Side-chain chemistry at an antibody interface with a DUF4911 protein

The target was a DUF4911 domain-containing protein from Desulfobulbales.

Target sequence: MSVSQFNMTTTIGNFKTLYLRIGPEKYHFLKFILEGYDNLAVLSSIESKKGLVVLRYAGESEKDIFSLLSSIAGSLLTLNRL

Its site was mostly helical. One stretch presented the aromatic and nonpolar surface of Phe32, Ile33, Gly36 and Tyr37, followed by Asp38 in a loop. Another offered the more polar Lys63, Asp64, Ser67 and Ser71, along with Ile72.

The binder was an antibody Fv that began as: VH: QVQLQESGPGLVAPSQSLSITCTVSGFSLTSNEVNWVRQPPGKGLEWLGMILVGGTAKYNSALKSRLSISKDNSKSQVFLKMNSLHTDDTARYYCARDHKLRLDYWGQGTTVTVSS VL: DIVLTQSPASLSASVGETVTITCRASGNIYNVLAWYQQKQGKSPQLLVYYASSLADGVPSRFSGSGSGTQYSLKINSLQPDDFGSYYCQHGLPPSTFGGGTKLEIK

Modelled complex:
Amino acid sequence: MSVSQFNMTTTIGNFKTLYLRIGPEKYHFLKFILEGYDNLAVLSSIESKKGLVVLRYAGESEKDIFSLLSSIAGSLLTLNRL
Amino acid sequence: QVQLQESGPGLVAPSQSLSITCTVSGFSLTSNEVNWVRQPPGKGLEWLGMILVGGTAKYNSALKSRLSISKDNSKSQVFLKMNSLHTDDTARYYCARDHKLRLDYWGQGTTVTVSS
Amino acid sequence: DIVLTQSPASLSASVGETVTITCRASGNIYNVLAWYQQKQGKSPQLLVYYASSLADGVPSRFSGSGSGTQYSLKINSLQPDDFGSYYCQHGLPPSTFGGGTKLEIK
């Protein structure tokens, strides 16, 4: 499964920022997942109704973040309507 | 074909350390996490820990002080070390591939007996 | 840490019967729950993931359901090959397993 609908990474010091579009109702699911991984990234919402969110994480965690996101990418999207 | 195989010491004395190696094939340790699970004779499954693709390990909260998980990506090997063994640590030890939050392939397990 | 309480601990049933095994989580786990089958002397095998998705190659007589803190595994039309133990698992670290259910064929 390919990673995300919208990805944009920036670097500030040792930290990176990743922008994502997810199903608007999936915010709490993603937060729950990240908390299970000892807050591997800090999640915040930019535009809650549009599902635009941002992850901030330490640069050394990037492989783990991308692996996790790839694993749950299908679960982050809204179920298709008919 | 995905395979995992555990190799361990068999018999270990109390208070000593246990080292088990999981050798994997059919997938890369840079693409998938690996979990360690044990099962005492006649009892259920107990999660010990896991190693993430970037090399960070997570541990069972009750056992964390005695566990160390590491890996060598180039050798396709994951390592479990447990210190200060007790007879209660007698179990079959498994490694399993973590794929999208589920353990889809398991090794056959290796039995470790802790006895004087 | 999430605690999974599995019931019953053991169960006897006849071939052709339908059985249900339950797994209760100590808190909401958002369907991050898998079921495994372990036959006598063998390694565990994945049956169900994300509470209700059937793993590849698993017969359709197996099904998972539930949400929040309550989850179930149902086996329709029990076959002799279904004899063994069943475990639920919450896969987020620190991961936990239920205590298991031993299914014996009458």
């Amino acid at each position: 499964m390919s990673v995300s609908q919208f990805n944009m990474t920036t670097t500030i010091g040792n930290f990176k920022t990743l922008y994502l579009r997810i199903g608007p109702e999936k915010y709490h699911f993603l937060k729950f997942i990240l908390e299970g991984y000892d807050n591997l990234a800090v999640l915040s919402s930019i535009e809650s109704k549009k599902g635009l969110v941002v992850l901030r994480y330490a640069g050394e965690s990037e492989k783990d973040i991308f692996s996790l996101l790839s694993s749950i990418a299908g679960s982050l999207l809204t179920l298709n309507r008919l | 074909q995905v395979q995992l195989q555990e190799s361990g010491p068999g018999l270990v004395a109390p208070s000593q350390s246990l080292s088990i190696t999981c050798t994997v094939s059919g997938f890369s340790l840079t693409s998938n996490e690996v979990n360690w699970v044990r099962q005492p004779p006649g009892k259920g499954l107990e999660w010990l820990g896991m190693i993430l693709v970037g090399g960070t390990a997570k541990y069972n909260s009750a056992l964390k002080s005695r566990l160390s998980i590491s890996k060598d990506n180039s050798k396709s090997q994951v390592f479990l070390k447990m210190n200060s063994l007790h007879t209660d640590d007698t179990a079959r030890y498994y490694c399993a591939r973590d794929h999208k939050l589920r353990l889809d392939y398991w090794g056959q397990g290796t039995t470790v007996t802790v006895s004087s | 840490d999430i605690v999974l309480t599995q019931s019953p601990a053991s169960l006897s049933a006849s071939v052709g019967e339908t059985v249900t095994i339950t797994c209760r989580a100590s808190g909401n786990i958002y369907n991050v729950l898998a079921w495994y089958q372990q036959k006598q002397g063998k390694s565990p095998q994945l049956l169900v993931y994300y509470a209700s998705s059937l793993a590849d190659g698993v017969p359709s007589r197996f099904s998972g359901s539930g949400s929040g803190t309550q989850y179930s595994l149902k086996i329709n039309s029990l076959q002799p090959d279904d004899f063994g133990s069943y475990y639920c698992q919450h896969g987020l670290p620190p991961s936990t397993f239920g205590g298991g259910t031993k299914l014996e064929i009458k």

Antibody residues carry H: for the heavy chain or L: for the light chain, and target residues have no prefix. Numbering is sequential along each chain. At the start, the light chain lay against the aromatic stretch, while the heavy chain covered the polar stretch and reached Tyr37 and Asp38. All structures and binding effects described here were computed, and none was measured.

Mutant 1. L:Ile29→Met replaced a CDR-L1 residue that rested against Phe32. Predicted affinity increased, and the mutation was carried forward. The methionine only grazed Phe32, so the contacts did not explain the gain. Its flexible, unbranched side chain may have fitted more easily within the loop.

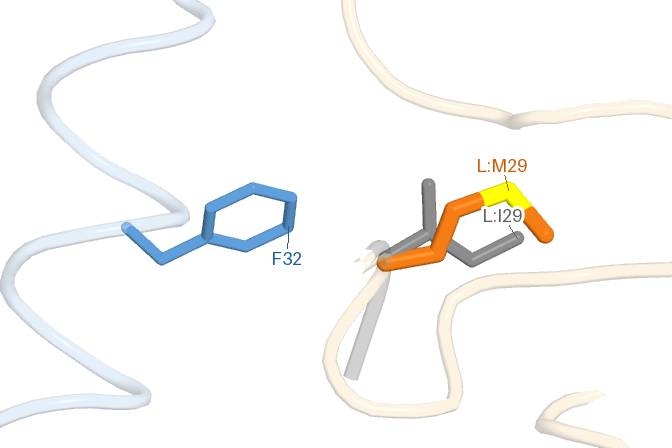
L:Ile29→Met is shown beside Phe32, with the old side chain in gray, the new one in orange and the target in blue. Here and below, any dashes link polar atoms that lie close in one sampled model; the text counts only contacts that most of the models share.

Mutant 2. H:Val53→Leu lengthened a CDR-H2 side chain that lay against Lys63 and Ser67. Relative to the best design so far, predicted affinity decreased, and valine stayed. The leucine kept the Ser67 contact and made a backbone hydrogen bond to Asp64, but left Lys63. Elsewhere, H:Leu101 shifted from Tyr37 and Ile72 to Ser71, and L:Pro93 lost Gly36. In this setting, the lost nonpolar packing probably outweighed the new bond.

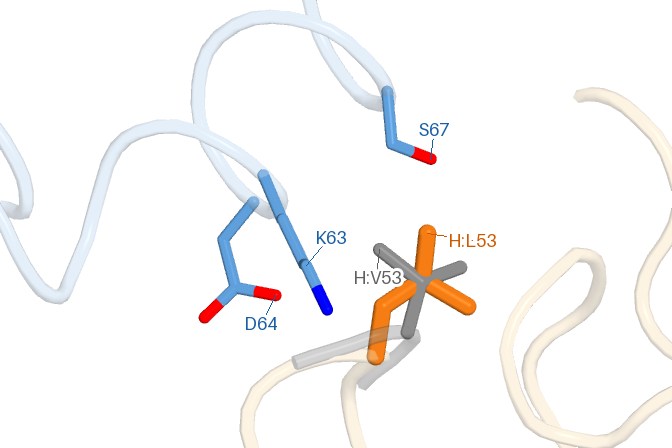
H:Val53→Leu is shown with target residues Lys63, Asp64 and Ser67.

Mutant 3. In CDR-H1, H:Glu33→His replaced a glutamate that was hydrogen-bonded to Ser67. The change decreased predicted affinity and was dropped. Histidine made only glancing contact with Asp64 and Ser67, and H:Val53 also came away from Ser67. The shorter, stiffer side chain apparently could not stand in for a carboxylate as partner to the serine hydroxyl.

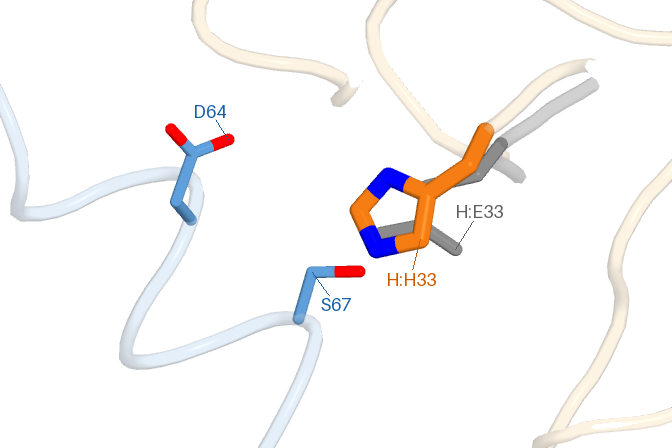
H:Glu33→His appears beside Asp64 and Ser67 of the target.

Mutant 4. L:Pro93→Ala removed a CDR-L3 ring that sat against Gly36 and Tyr37. A large decrease in predicted affinity followed, so proline was retained. Alanine still touched Tyr37 but not Gly36, and H:Leu101 lost its Tyr37 contact. Proline restricts the backbone as well as supplying nonpolar surface, so its removal may have loosened the loop and the packing around it.

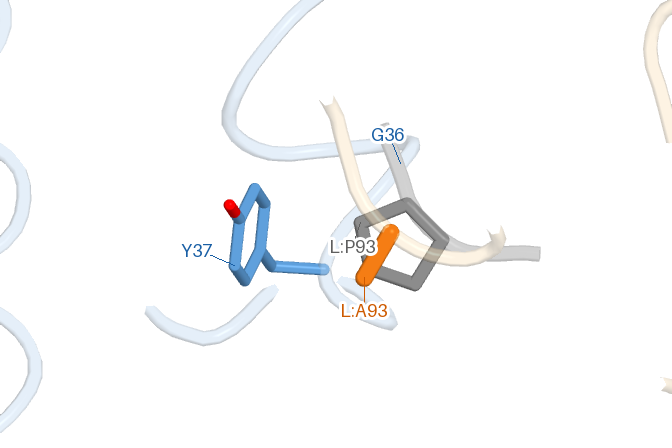
L:Pro93→Ala is drawn with target residues Gly36 and Tyr37.

Mutant 5. H:Glu33→Gln and L:Pro93→Phe were made together, changing the partner of Ser67 and the ring that met Gly36 and Tyr37. Predicted affinity decreased, and neither was kept. Phenylalanine preserved the proline's contacts, but glutamine lost the Ser67 bond and merely brushed Tyr37. Both H:Leu52 and H:Leu101 came off Tyr37. The missing charge, the bulkier ring or both could have been responsible.

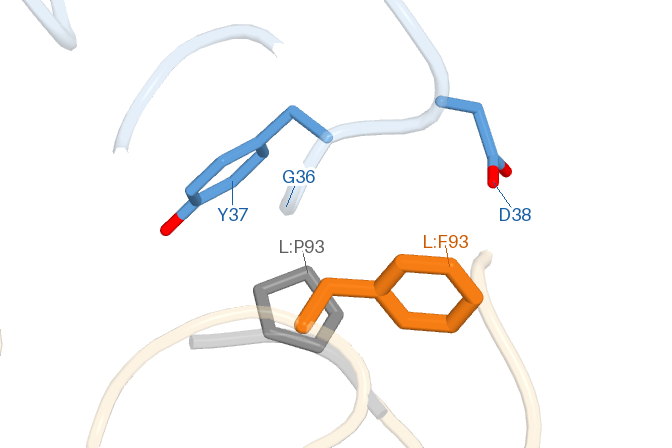
L:Pro93→Phe is shown near Gly36, Tyr37 and Asp38 of the target.

Mutant 6. H:Val53→Lys put a long, positively charged side chain where valine had touched Lys63 and Ser67. Predicted affinity decreased sharply, and the mutant was set aside. It could not be placed reliably on the target, leaving its contacts unknown. Although Asp64 offered an opposite charge nearby, repulsion from Lys63 or the cost of partly burying a charge may have dominated.

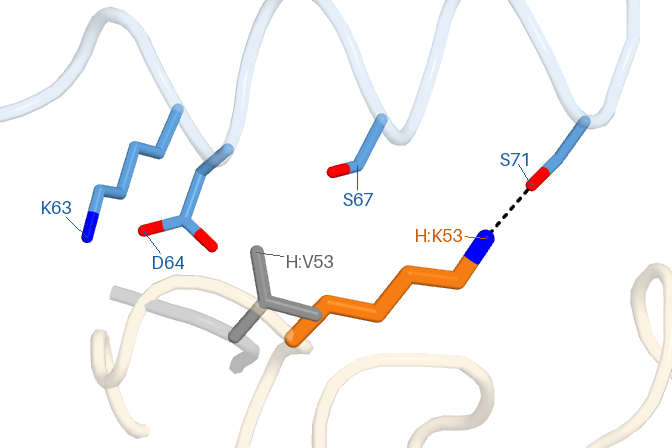
H:Val53→Lys appears with target residues Lys63, Asp64, Ser67 and Ser71.

Mutant 7. H:Leu52→His altered a CDR-H2 residue that spanned the two stretches of the site by touching Tyr37 and Asp64. The result was a large decrease in predicted affinity, and leucine remained. No dependable binding arrangement emerged. A flat, polar imidazole was plausibly a poor substitute for an aliphatic group against the tyrosine ring.

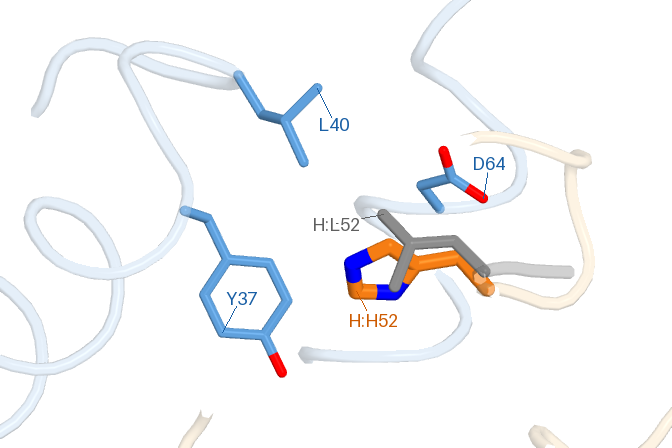
H:Leu52→His is drawn among target residues Tyr37, Leu40 and Asp64.

Mutant 8. L:Pro93→Ile exchanged the proline at Gly36 and Tyr37 for a branched hydrophobic residue. This decreased predicted affinity and was not adopted. Isoleucine leaned on Tyr37, and its backbone hydrogen-bonded to that of Gly36, but L:His90 lost contact with Phe32. Replacing proline frees a backbone NH for bonding, yet here the loop shape that proline supported seemed to be worth more.

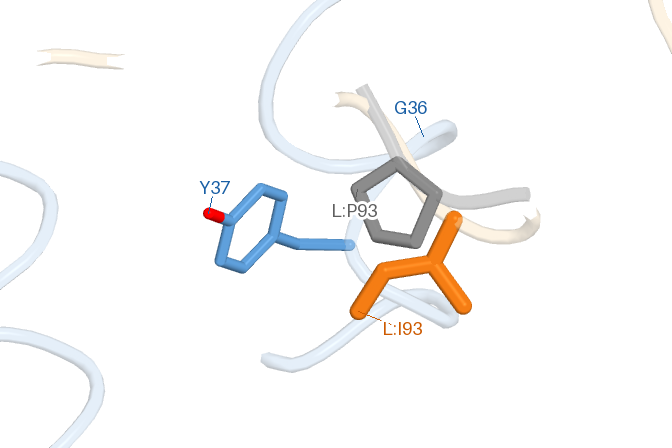
L:Pro93→Ile is shown beside Gly36 and Tyr37 of the target.

Mutant 9. H:Met50→Ile changed a CDR-H2 residue that had only faint contact with Tyr37. Predicted affinity decreased, so methionine was kept. Isoleucine had no lasting contact with the target, while H:Lys58 gained packing against Asp38 and H:Val53 lost Ser67. These shifts suggested that methionine helped position its neighbors in a way that a side chain branched near the backbone did not.

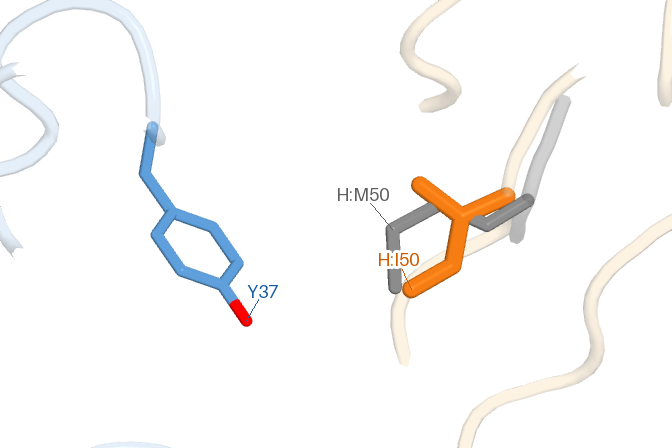
H:Met50→Ile appears with the target's Tyr37.

Mutant 10. L:Tyr30→Leu was paired with L:Tyr50→Lys. The first tyrosine, in CDR-L1, lay against Phe29 and Phe32, and the second, in CDR-L2, hydrogen-bonded to the backbone of Ser71. Together the mutations greatly decreased predicted affinity, and both were discarded. The modelled complex was too uncertain to assign contacts. Loss of aromatic packing and loss of the bond to Ser71 were both plausible causes, but they could not be separated.

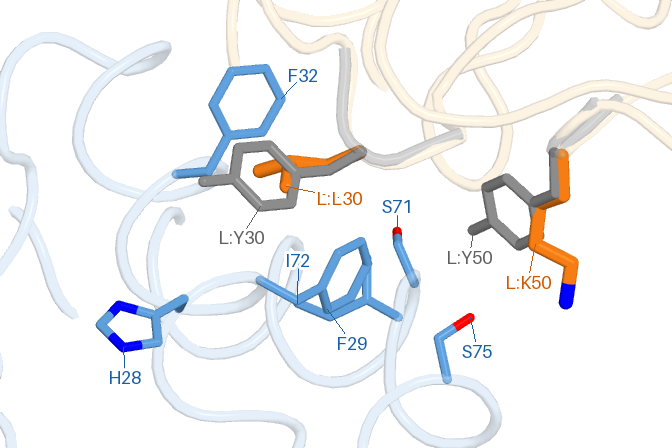
L:Tyr30→Leu and L:Tyr50→Lys are laid onto the earlier design's pose, with target residues His28, Phe29, Phe32, Ser71, Ile72 and Ser75.

Mutant 11. H:Glu33→Tyr placed an aromatic side chain where glutamate had bonded to Ser67. Predicted affinity decreased, leaving the best design so far unchanged. Tyrosine pressed against Tyr37 and Ser67 and hydrogen-bonded to the backbone of Asp64. In addition, H:Met50 settled against Tyr37 and H:Val53 against Asp64. The broader contact apparently did not repay the loss of the bond between carboxylate and serine.

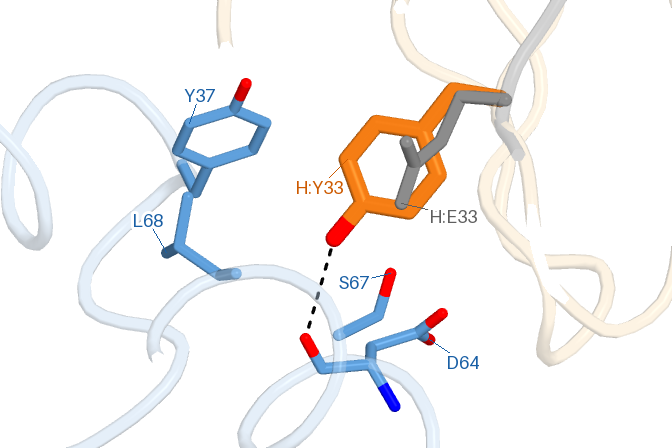
H:Glu33→Tyr is shown with target residues Tyr37, Asp64, Ser67 and Leu68.

Mutant 12. H:Val53→Leu was combined with H:Asp98→Gln in CDR-H3. The valine had touched Lys63 and Ser67, whereas the aspartate had no persistent target contact. Predicted affinity increased, and both mutations joined L:Ile29→Met in the best design so far. Leucine again met Ser67 and bonded through its backbone to Asp64, while glutamine formed a hydrogen bond to Tyr37. The losses elsewhere seen in mutant 2 did not recur. Since leucine alone had been unfavorable, the comparison pointed to glutamine, whose longer, neutral side chain probably reached Tyr37 more readily. Whether it would have helped without the leucine was not tested.

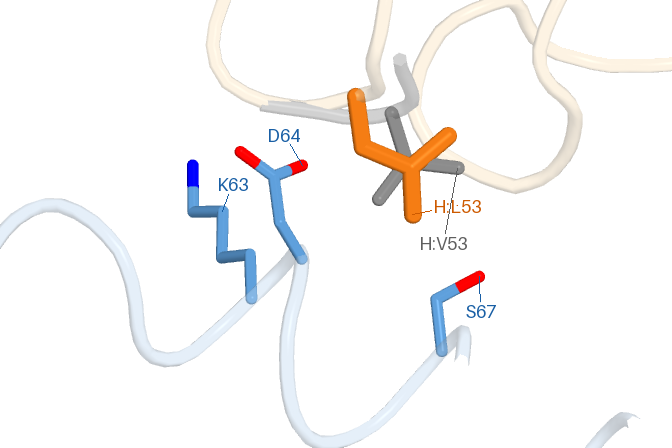
H:Val53→Leu is drawn beside Lys63, Asp64 and Ser67 of the target.

Mutant 13. H:Gly54→Asn added a side chain to a CDR-H2 residue whose backbone hydrogen-bonded to Asp64. Predicted affinity decreased steeply, and the mutation was rejected. No trustworthy placement on the target was found. The amide side chain may have been too bulky or awkwardly shaped for this close approach to the helix.

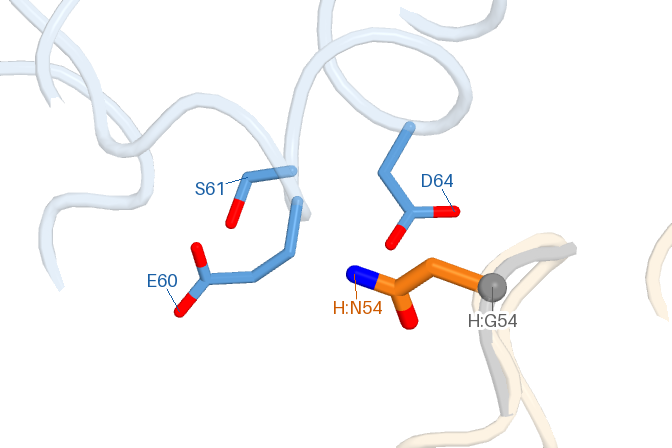
H:Gly54→Asn is laid onto the earlier design's pose near target residues Glu60, Ser61 and Asp64.

Mutant 14. H:Gly54→Ser changed the same glycine, with its backbone bond to Asp64. Here predicted affinity increased, and serine was carried forward. The backbone bond survived, and the new hydroxyl also hydrogen-bonded to Asp64. Serine was probably small enough to fit where asparagine was not, while presenting a donor to the carboxylate.

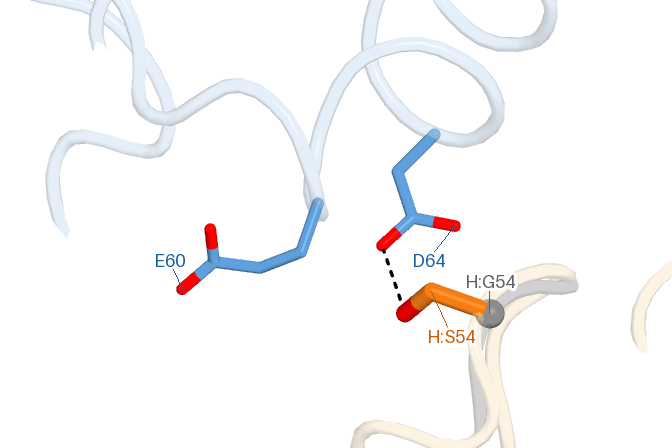
H:Gly54→Ser appears with Glu60 and Asp64 of the target.

Mutant 15. L:Asn28→Leu made a CDR-L1 position hydrophobic where asparagine had only skimmed Phe32. Predicted affinity was essentially unchanged, and asparagine stayed. Leucine's contact with Phe32 was just as marginal, so it presumably lay too far out to bury useful surface.

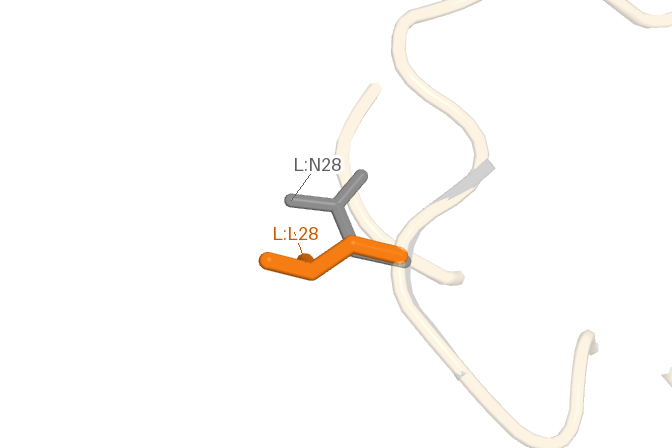
L:Asn28→Leu is shown with no target residue close enough to draw.

Mutant 16. L:Asn28→Thr replaced the same asparagine at the fringe of Phe32 with a small, branched polar residue. Predicted affinity held about level, and the mutation was not taken up. Threonine also scarcely reached Phe32. The similar results for three different side chains suggested that this position contributed little to the interface.

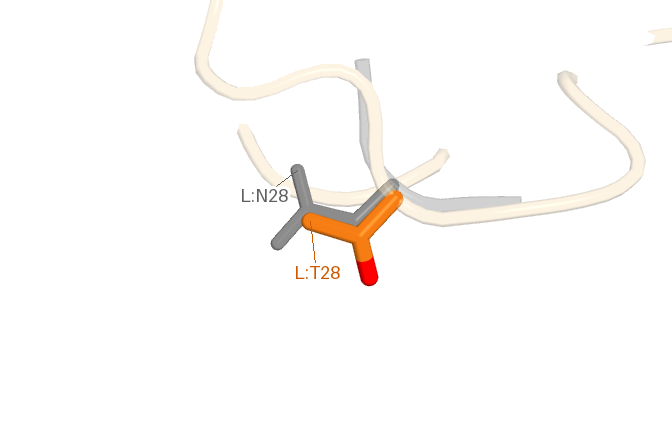
L:Asn28→Thr is drawn alone, with no target residue near enough to include.

Mutant 17. H:Glu33→Asn shortened and neutralized the side chain that bonded to Ser67. There was a large decrease in predicted affinity, and glutamate was retained. The mutant's position on the target was uncertain, so no contacts could be read. Considered with histidine, glutamine and tyrosine, it suggested that both the reach and the charge of glutamate mattered.

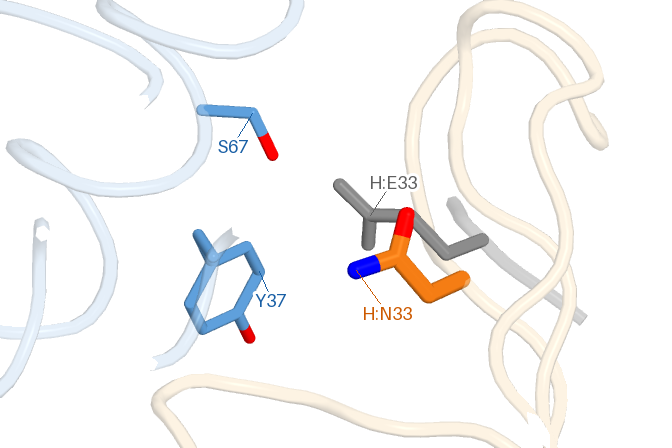
H:Glu33→Asn is shown with target residues Tyr37 and Ser67.

Mutant 18. L:Leu92→Val trimmed a CDR-L3 side chain that nestled against Phe32, Ile33 and Tyr37. The mutation increased predicted affinity and was kept. Valine held on to Phe32 and Ile33 and touched Gly36 in place of Tyr37, while L:Pro93 lost Gly36. In the heavy chain, H:Lys58 now lay against Tyr37 and hydrogen-bonded to its backbone. The smaller side chain may have let this helix seat more closely against both antibody chains.

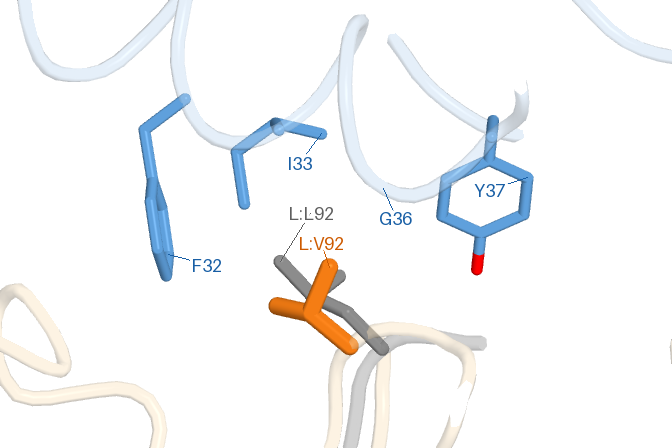
L:Leu92→Val appears with target residues Phe32, Ile33, Gly36 and Tyr37.

Mutant 18 was the best design overall, carrying H:Val53→Leu, H:Gly54→Ser, H:Asp98→Gln, L:Ile29→Met and L:Leu92→Val. Its predicted affinity was far higher than that of the starting antibody, and its interface was modelled with confidence.

Final sequence: VH: QVQLQESGPGLVAPSQSLSITCTVSGFSLTSNEVNWVRQPPGKGLEWLGMILLSGTAKYNSALKSRLSISKDNSKSQVFLKMNSLHTDDTARYYCARQHKLRLDYWGQGTTVTVSS VL: DIVLTQSPASLSASVGETVTITCRASGNMYNVLAWYQQKQGKSPQLLVYYASSLADGVPSRFSGSGSGTQYSLKINSLQPDDFGSYYCQHGVPPSTFGGGTKLEIK

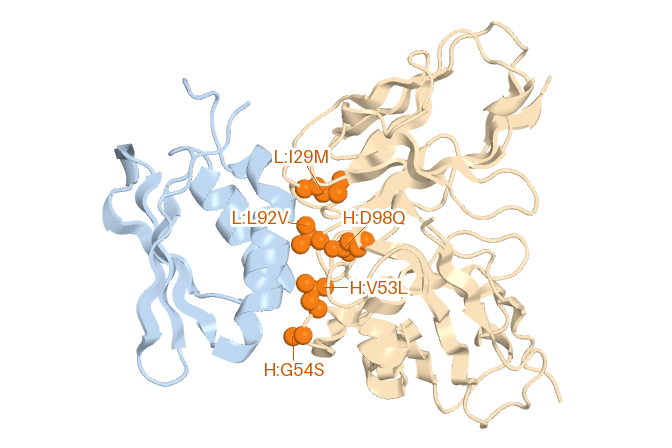
The whole final complex is shown with the target in pale blue, the binder in pale orange and the side chains that differ from the start as orange spheres.

On the polar stretch of this target, the predictions favored well-placed hydrogen-bond partners: glutamate at H:33 for Ser67, and a small serine at H:54 that engaged Asp64 through both backbone and hydroxyl. Aliphatic side chains suited the positions alongside, with H:Leu52 spanning Tyr37 and Asp64 and H:Leu53 lying on Lys63 and Ser67. The latter was favored only in company with H:Gln98, which bonded to Tyr37.

On the aromatic stretch, the predictions favored compact nonpolar residues, with valine at L:92 against Phe32, Ile33 and Gly36, and proline at L:93 against Tyr37. Methionine was preferred at L:29 and H:50 despite little direct contact, while L:28 tolerated both substitutions tried. L:Tyr30 on Phe29 and Phe32 and L:Tyr50 at the Ser71 backbone appeared worth keeping, though they were tested only as a pair. The salt bridge from H:Lys58 to Asp38 and the packing of H:Lys100, H:Leu101 and L:His90 completed the interface, but those residues were never varied.

The predictions weighed most heavily against lysine at H:53, histidine at H:52, asparagine at H:33 or H:54, alanine at L:93 and the joint replacement of the two light-chain tyrosines. More generally, they favored new contacts that left the Ser67 hydrogen bond and the heavy chain's packing on Tyr37 intact.